# Side-chain replacements in a nanobody against a sulfurtransferase

The starting design is a nanobody modelled against the loops and helices of a rhodanese-related sulfurtransferase from Anaerosporobacter. All structures and binding effects here are computed, not measured.

Target: MTFYGIKYNRMVGDIMCFETISAKALNTYMQSSSYILIDLRDYADYRRGHIPTARSIPYDDLMNNINQLDKGKKYILYCDRGSMSMLMSKELCTLGYSVINIYGGIHAYRGVLER

Starting nanobody: QVQLQESGGGLVQAGGSLRLSCAVSGSIFRVYNMGWYRQAPGKQREFVASISDSGNTNYRDSVKGRFTISRDNAKNTVYLQMNSLKPEDTAVYYCNALVTLRSEGPVYRFYWGQGTQVTVSS

The two are predicted to dock like this:
């Protein structure tokens, strides 16, 4: 047990407890389950164009209120290039949230954006 | 714009009970998660309890079984029933809510109340 569950915080940090998907796979995931898509960029970037259906919750706002998401929901997170969403995914996953990260963020997304 | 107003704090003896309330008002389209945080002097603000718009709750381990969070969606109000209070529960309690505004679409904002003092004496 210690080998698989040891250093629970370190194991979660070293072993990703969240899935990372390509931007190409996003539509398949959104169609297969009731995922909530979160755009972690600032509000100005969100308004200039965001992935369809995304909710705007900037990284710092969410991090300062990290226990305020509904644990009964499933989330997909993205930022500009994927690094901030990876960090947030780790924090949320550690708290027991069901989360998925988009590799490469919105810059890897090839579909039509909403405003 | 959006205001959160806490009430129900005060001085109580150990083992006693208090009920906190927090009403959310303003130009709100929808209130999502609501919750309570607390901050004792010289310490970091810490999570106490939250309740989603679906009714899912979460509690800090040290208050589980003693505190109960509930909400009244018609009034956009969250409550914290605090039973079996201990001196270590002494803190300023802050209400927090995740909301969307009528004018902003799916832009989610967190708002904080100003806090209400809870003091538990031995």
């Amino acid at each position: 047990m210690t080998f698989y569950g040891i250093k629970y915080n370190r194991m979660v940090g070293d072993i990703m407890c969240f899935e990372t998907i390509s931007a190409k796979a996003l539509n398949t995931y959104m169609q297969s389950s009731s995922y909530i898509l979160i755009d972690l960029r600032d509000y100005a970037d969100y308004r200039r164009g965001h992935i369809p259906t995304a909710r705007s919750i900037p990284y710092d706002d969410l991090m300062n209120n990290i226990n305020q998401l509904d644990k009964g929901k499933k989330y997909i997170l993205y930022c500009d290039r994927g690094s901030m969403s990876m960090l947030m995914s780790k924090e949320l996953c550690t708290l027991g949230y069901s989360v998925i990260n988009i590799y490469g963020g919105i810059h890897a997304y090839r579909g039509v954006l909403e405003r | 714009q959006v205001q959160l107003q806490e009430s129900g704090g005060g001085l109580v003896q150990a083992g006693g009970s208090l009920r906190l309330s927090c009403a959310v008002s303003g130009s709100i389209f929808r209130v999502y998660n609501m919750g309570w945080y607390r901050q004792a002097p010289g310490k970091q603000r810490e999570f106490v309890a939250s309740i989603s718009d679906s009714g899912n709750t979460n509690y800090r381990d040290s208050v589980k079984g003693r505190f109960t969070i509930s909400r009244d969606n018609a009034k956009n109000t969250v409550y914290l029933q605090m039973n079996s209070l201990k001196p270590e529960d002494t803190a300023v309690y802050y209400c927090n809510a995740l909301v969307t505004l009528r004018s902003e679409g799916p832009v989610y904002r967190f708002y904080w109340g100003q806090g209400t003092q809870v003091t538990v004496s031995s």

Numbering is sequential along each chain, with no antibody scheme. The binder's CDR3 loop pairs backbone to backbone with target Ser56, laying side chains against the surrounding surface. Binder Asn33, Tyr37, Asn96 and Phe110 gather around target Gln68, while CDR2 hydrogen-bonds to target Asn67 and Asp70. Each round alters the reference, meaning the best design so far.

1. What does p.Tyr32Lys do in CDR1? Result: computed binding goes down. The tyrosine has no steady target contact, whereas lysine brings a positive charge near target Arg55, so repulsion is a plausible cause. Binder Val107 also loses its contact with target Ser56.

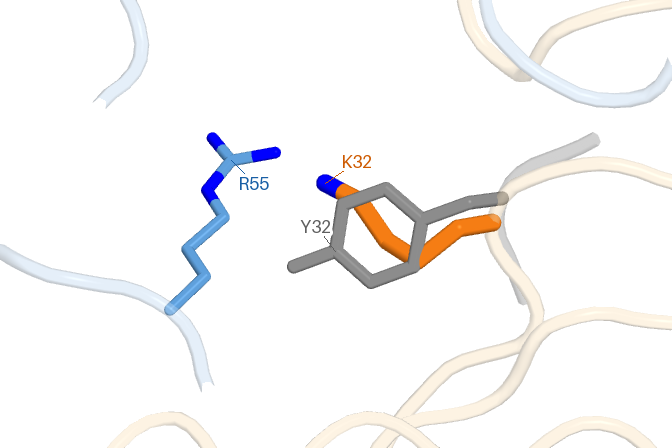
The p.Tyr32Lys site by target Arg55, with the old side chain gray, the new one orange and the target blue. Dashes in these pictures mark polar contacts in a single prediction; some don't hold up in repeat predictions, and the text doesn't count them.

2. How does p.Gly35Asn, also in CDR1, fare? Result: predicted affinity decreases sharply. Glycine only grazes target Gln68, and the variant cannot be placed reliably. There may be too little room for asparagine.

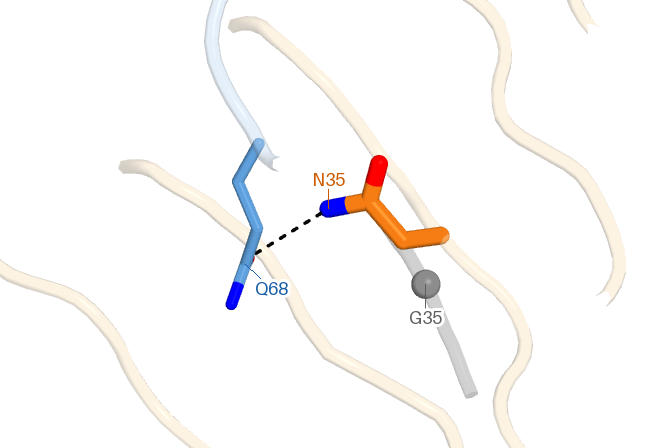
Replacement p.Gly35Asn beside target Gln68.

3. What follows from p.Phe110Ile in CDR3? Result: the variant is predicted to bind more tightly and becomes the reference. Phenylalanine lies against target Asp61, Leu62, Asn65 and Gln68; the smaller isoleucine keeps only Asn65 and Gln68. Binder Leu98 now meets Gln68, while binder Tyr37 leaves it and binder Asn96 loses some hydrogen bonding. These contacts do not readily explain the gain.

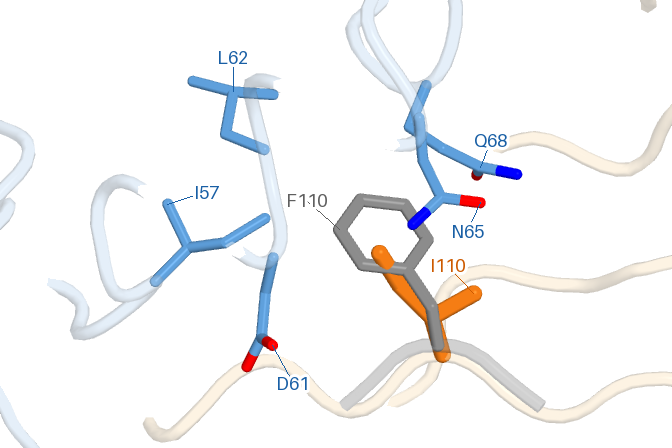
Replacement p.Phe110Ile with target Ile57, Asp61, Leu62, Asn65 and Gln68.

4. What happens with p.Asp53Thr in CDR2? Result: computed binding goes down steeply. The aspartate sits near target Asp70, another negative charge, yet neutral threonine leaves no dependable binding geometry. The contacts offer no explanation, though aspartate might help shape its own loop.

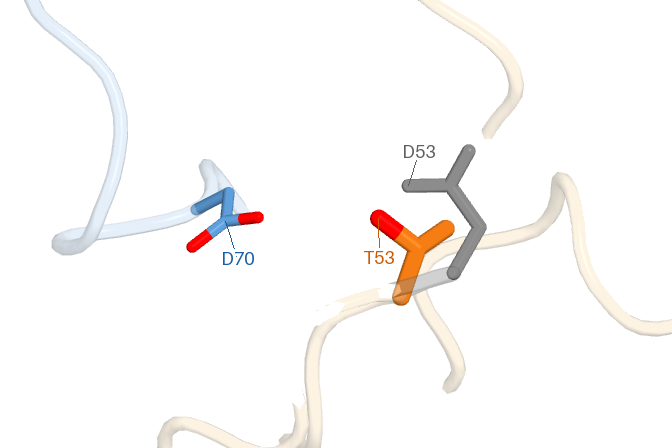
Replacement p.Asp53Thr beside target Asp70.

5. Does p.Glu104Asp in CDR3 make a difference? Result: predicted affinity decreases greatly. Glutamate just brushes target Tyr43. Aspartate keeps the charge on a shorter side chain, but the complex becomes uncertain, a larger effect than so faint a contact explains.

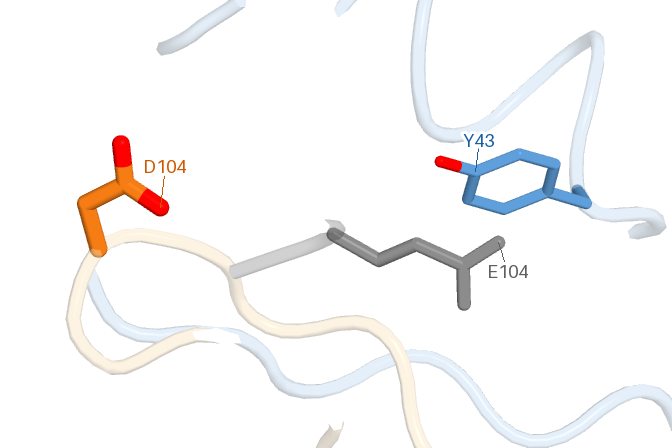
Replacement p.Glu104Asp near target Tyr43, laid onto the earlier design's pose.

6. What comes of p.Leu98Ile in CDR3? Result: the nanobody is predicted to bind far more weakly. Leucine rests on target Gln68, and its isomer yields no trustworthy placement. Both are hydrophobic, so branching closer to the backbone may be the problem.

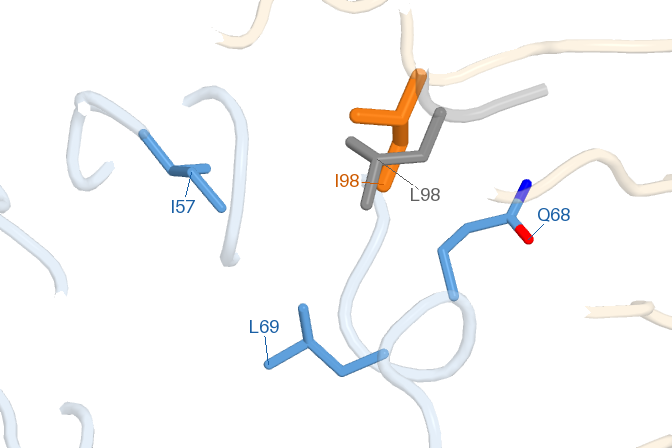
Replacement p.Leu98Ile with target Ile57, Gln68 and Leu69.

7. How does CDR3 respond to p.Thr100Ala? Result: there is a large decrease in predicted affinity. Threonine makes only glancing contact with target Arg55, and the alanine variant finds no clear orientation. Perhaps threonine's hydroxyl or branched shape supports the loop.

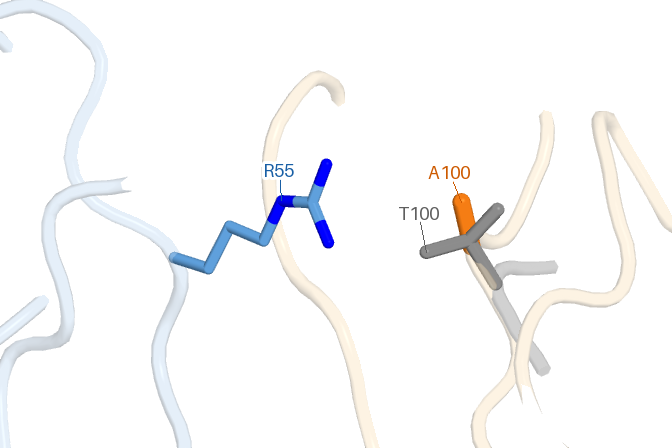
Replacement p.Thr100Ala beside target Arg55.

8. What about p.Ser54Arg in CDR2 together with p.Tyr108Ser in CDR3? Result: computed binding goes far down, with no convincing complex. Binder Ser54 lightly touches target Asp70 and Lys73, while Tyr108 covers target Ile38, Arg55, Ser56 and Ile57. Losing that ring could be costly, as could adding a bulky arginine, but the effects cannot be separated.

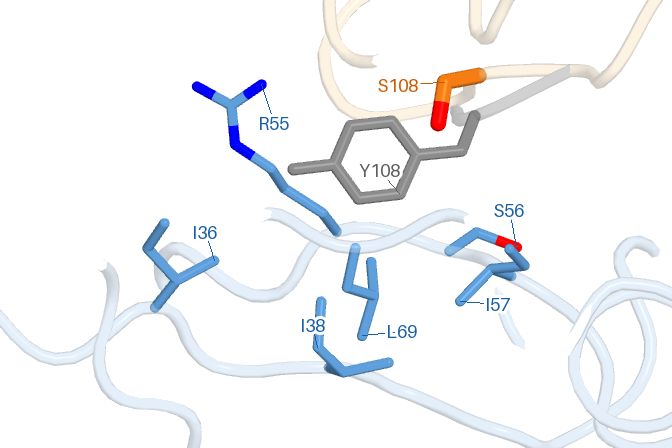
Replacement p.Tyr108Ser on the earlier design's pose, with target Ile36, Ile38, Arg55, Ser56, Ile57 and Leu69.

9. What does p.Tyr108Phe, which removes a hydroxyl, do? Result: predicted affinity decreases markedly. Phenylalanine still lies on target Arg55 and Ile57 and pairs with the Ser56 backbone. It stops packing against Ile38 and Ser56, while its backbone gains a hydrogen bond to target Tyr43. Shorter reach may matter, although the contact changes look modest for such a drop.

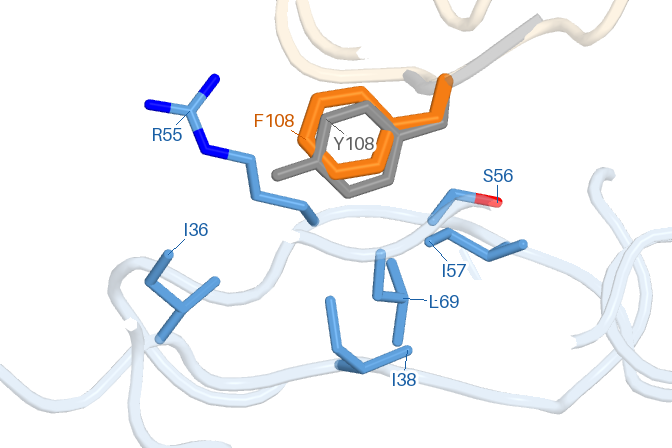
Replacement p.Tyr108Phe with target Ile36, Ile38, Arg55, Ser56, Ile57 and Leu69.

10. How do p.Thr100Pro and p.Pro106Asp work together in CDR3? Result: the variant is predicted to bind much more weakly, and its position is unresolved. Binder Thr100 skims target Arg55, while Pro106 leans on it and pairs with the target Ser56 backbone. Proline restricts backbone shape, so relocating it may distort the loop, but neither replacement can be blamed alone.

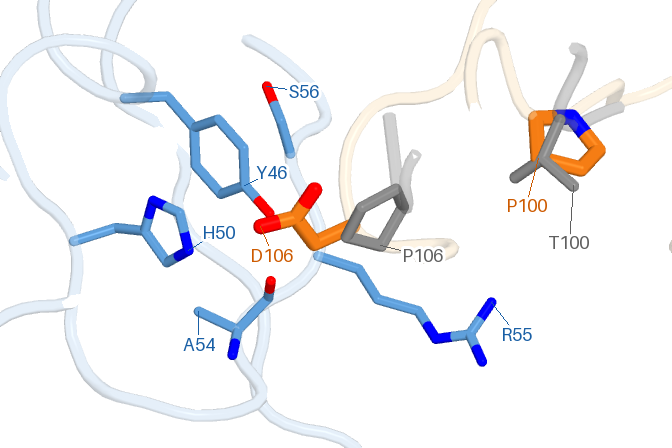
Replacements p.Pro106Asp and p.Thr100Pro on the earlier design's pose, with target Tyr46, His50, Ala54, Arg55 and Ser56.

11. What is the effect of p.Leu98Asp? Result: computed binding goes down heavily. A short, charged side chain replaces the leucine lying against target Gln68, and no reliable arrangement emerges. Taken with round 6, this suggests that both leucine's shape and its hydrophobicity matter.

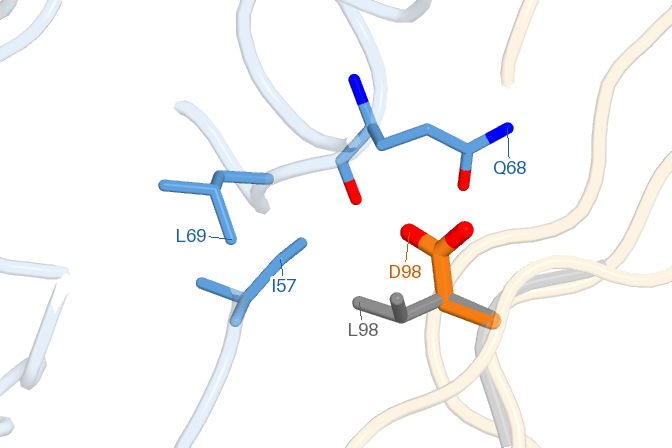
Replacement p.Leu98Asp on the earlier design's pose, with target Ile57, Gln68 and Leu69.

12. Where does p.Val107Thr in CDR3 lead? Result: predicted affinity decreases. Valine nestles against target Tyr43, Tyr46 and Ser56, and threonine loses Tyr46. The shapes are similar, so trading a methyl for a hydroxyl probably suits this aromatic patch less well.

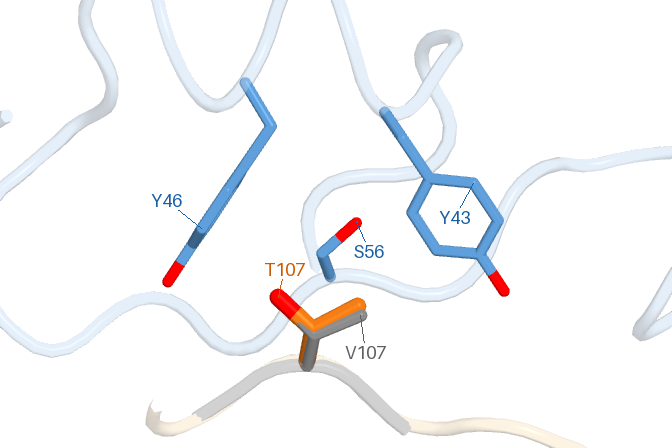
Replacement p.Val107Thr with target Tyr43, Tyr46 and Ser56.

13. How does p.Pro106Leu fare next door? Result: computed binding goes up, and this replacement joins Ile110 in the reference. Like proline, leucine rests on target Arg55 and pairs with the Ser56 backbone. Elsewhere, binder Asn33 loses its hydrogen bond and packing with target Leu69. The contacts leave the gain unexplained, though a freer backbone might help.

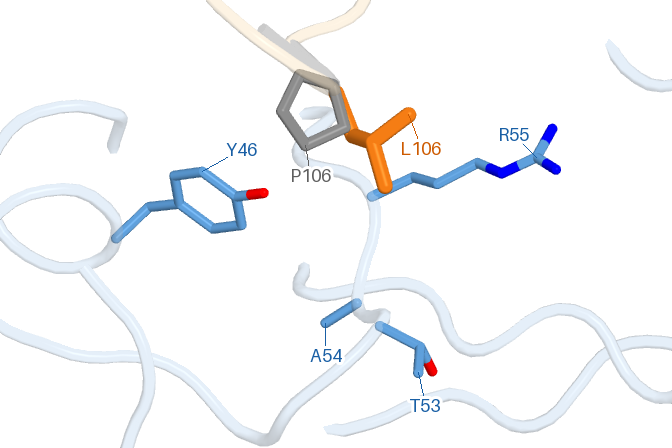
Replacement p.Pro106Leu with target Tyr46, Thr53, Ala54 and Arg55.

14. And p.Leu106His at the same position? Result: the design is predicted to bind more weakly. Histidine keeps the backbone pairing with target Ser56 but no longer lies against Arg55, which also loses the hydrogen bond it has to binder Tyr108 in the reference. A nonpolar side chain may better suit the arginine's hydrocarbon stem.

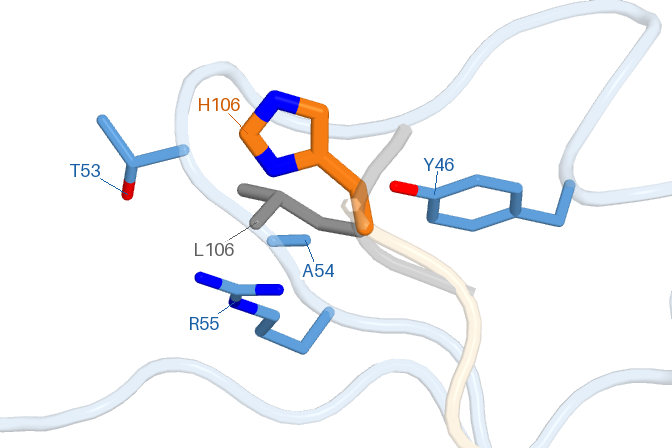
Replacement p.Leu106His with target Tyr46, Thr53, Ala54 and Arg55.

15. What do p.Asn58Met in CDR2 and p.Asn96Leu in CDR3 do jointly? Result: predicted affinity decreases sharply, with no credible fit. Binder Asn58 touches target Lys71, and Asn96 hydrogen-bonds to target Gln68. Leucine's side chain cannot make that bond, which may contribute, but neither replacement is tested alone.

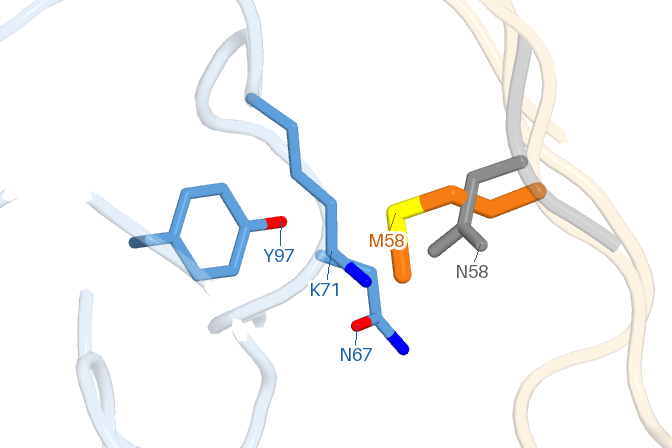
Replacement p.Asn58Met with target Asn67, Lys71 and Tyr97.

16. What happens when CDR3 takes p.Tyr108Trp and p.Ile110Tyr? Result: predicted affinity increases, and both enter the reference. Tryptophan gives up tyrosine's hydrogen bond to target Arg55 and its packing on Ser56. It keeps the backbone pairing, still covers Arg55 and Ile57, and reaches target Ile36 and Leu69. Binder Tyr110 retains target Asn65 and Gln68, adds Asp61 and Leu62, and hydrogen-bonds to the Gln68 backbone. Binder Asn33 gains hydrogen bonds to Gln68 and the Leu69 backbone. Broader hydrophobic coverage and the new polar contacts may both help, but the credit cannot be divided.

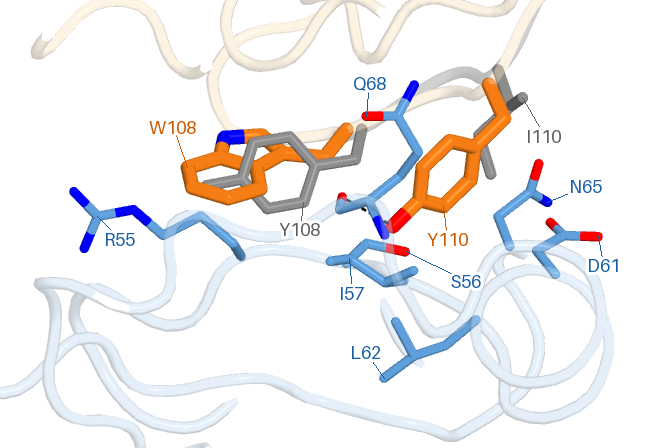
Replacements p.Tyr108Trp and p.Ile110Tyr with target Arg55, Ser56, Ile57, Asp61, Leu62, Asn65 and Gln68.

The best design overall comes from round 16. It differs from the start by p.Pro106Leu, p.Tyr108Trp and p.Phe110Tyr, and is predicted to bind far more tightly, with a confidently modelled interface.

Final nanobody: QVQLQESGGGLVQAGGSLRLSCAVSGSIFRVYNMGWYRQAPGKQREFVASISDSGNTNYRDSVKGRFTISRDNAKNTVYLQMNSLKPEDTAVYYCNALVTLRSEGLVWRYYWGQGTQVTVSS

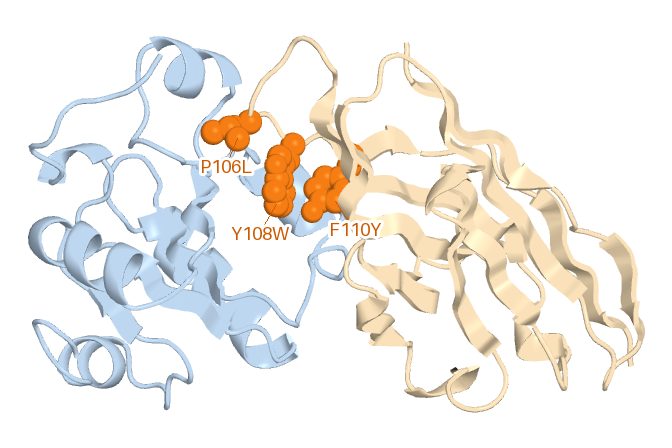
The whole final complex, with the target pale blue, the binder pale orange and side chains that differ from the start as orange spheres.

What does this target want from a binder? The predictions favor a CDR3 that pairs with the target Ser56 backbone through binder positions 106 and 108, with largely nonpolar side chains around it. That means leucine at 106 against target Arg55, valine at 107 against target Tyr43 and Tyr46, and the combination of tryptophan at 108 and tyrosine at 110, spanning the surface from target Ile36 to Gln68.

The favored design also keeps a polar network: binder Asn33 and Asn96 bond to target Gln68, and the small side chains of binder Ser52, Ser54 and Asn56 bond to target Asp70.

On the binder, the predictions argue against lysine at 32, the polar side chains tried at 106 and 107, and anything smaller than tyrosine at 108. They also favor keeping Gly35, Asp53, Leu98, Thr100 and Glu104, where even modest replacements sharply lower computed binding.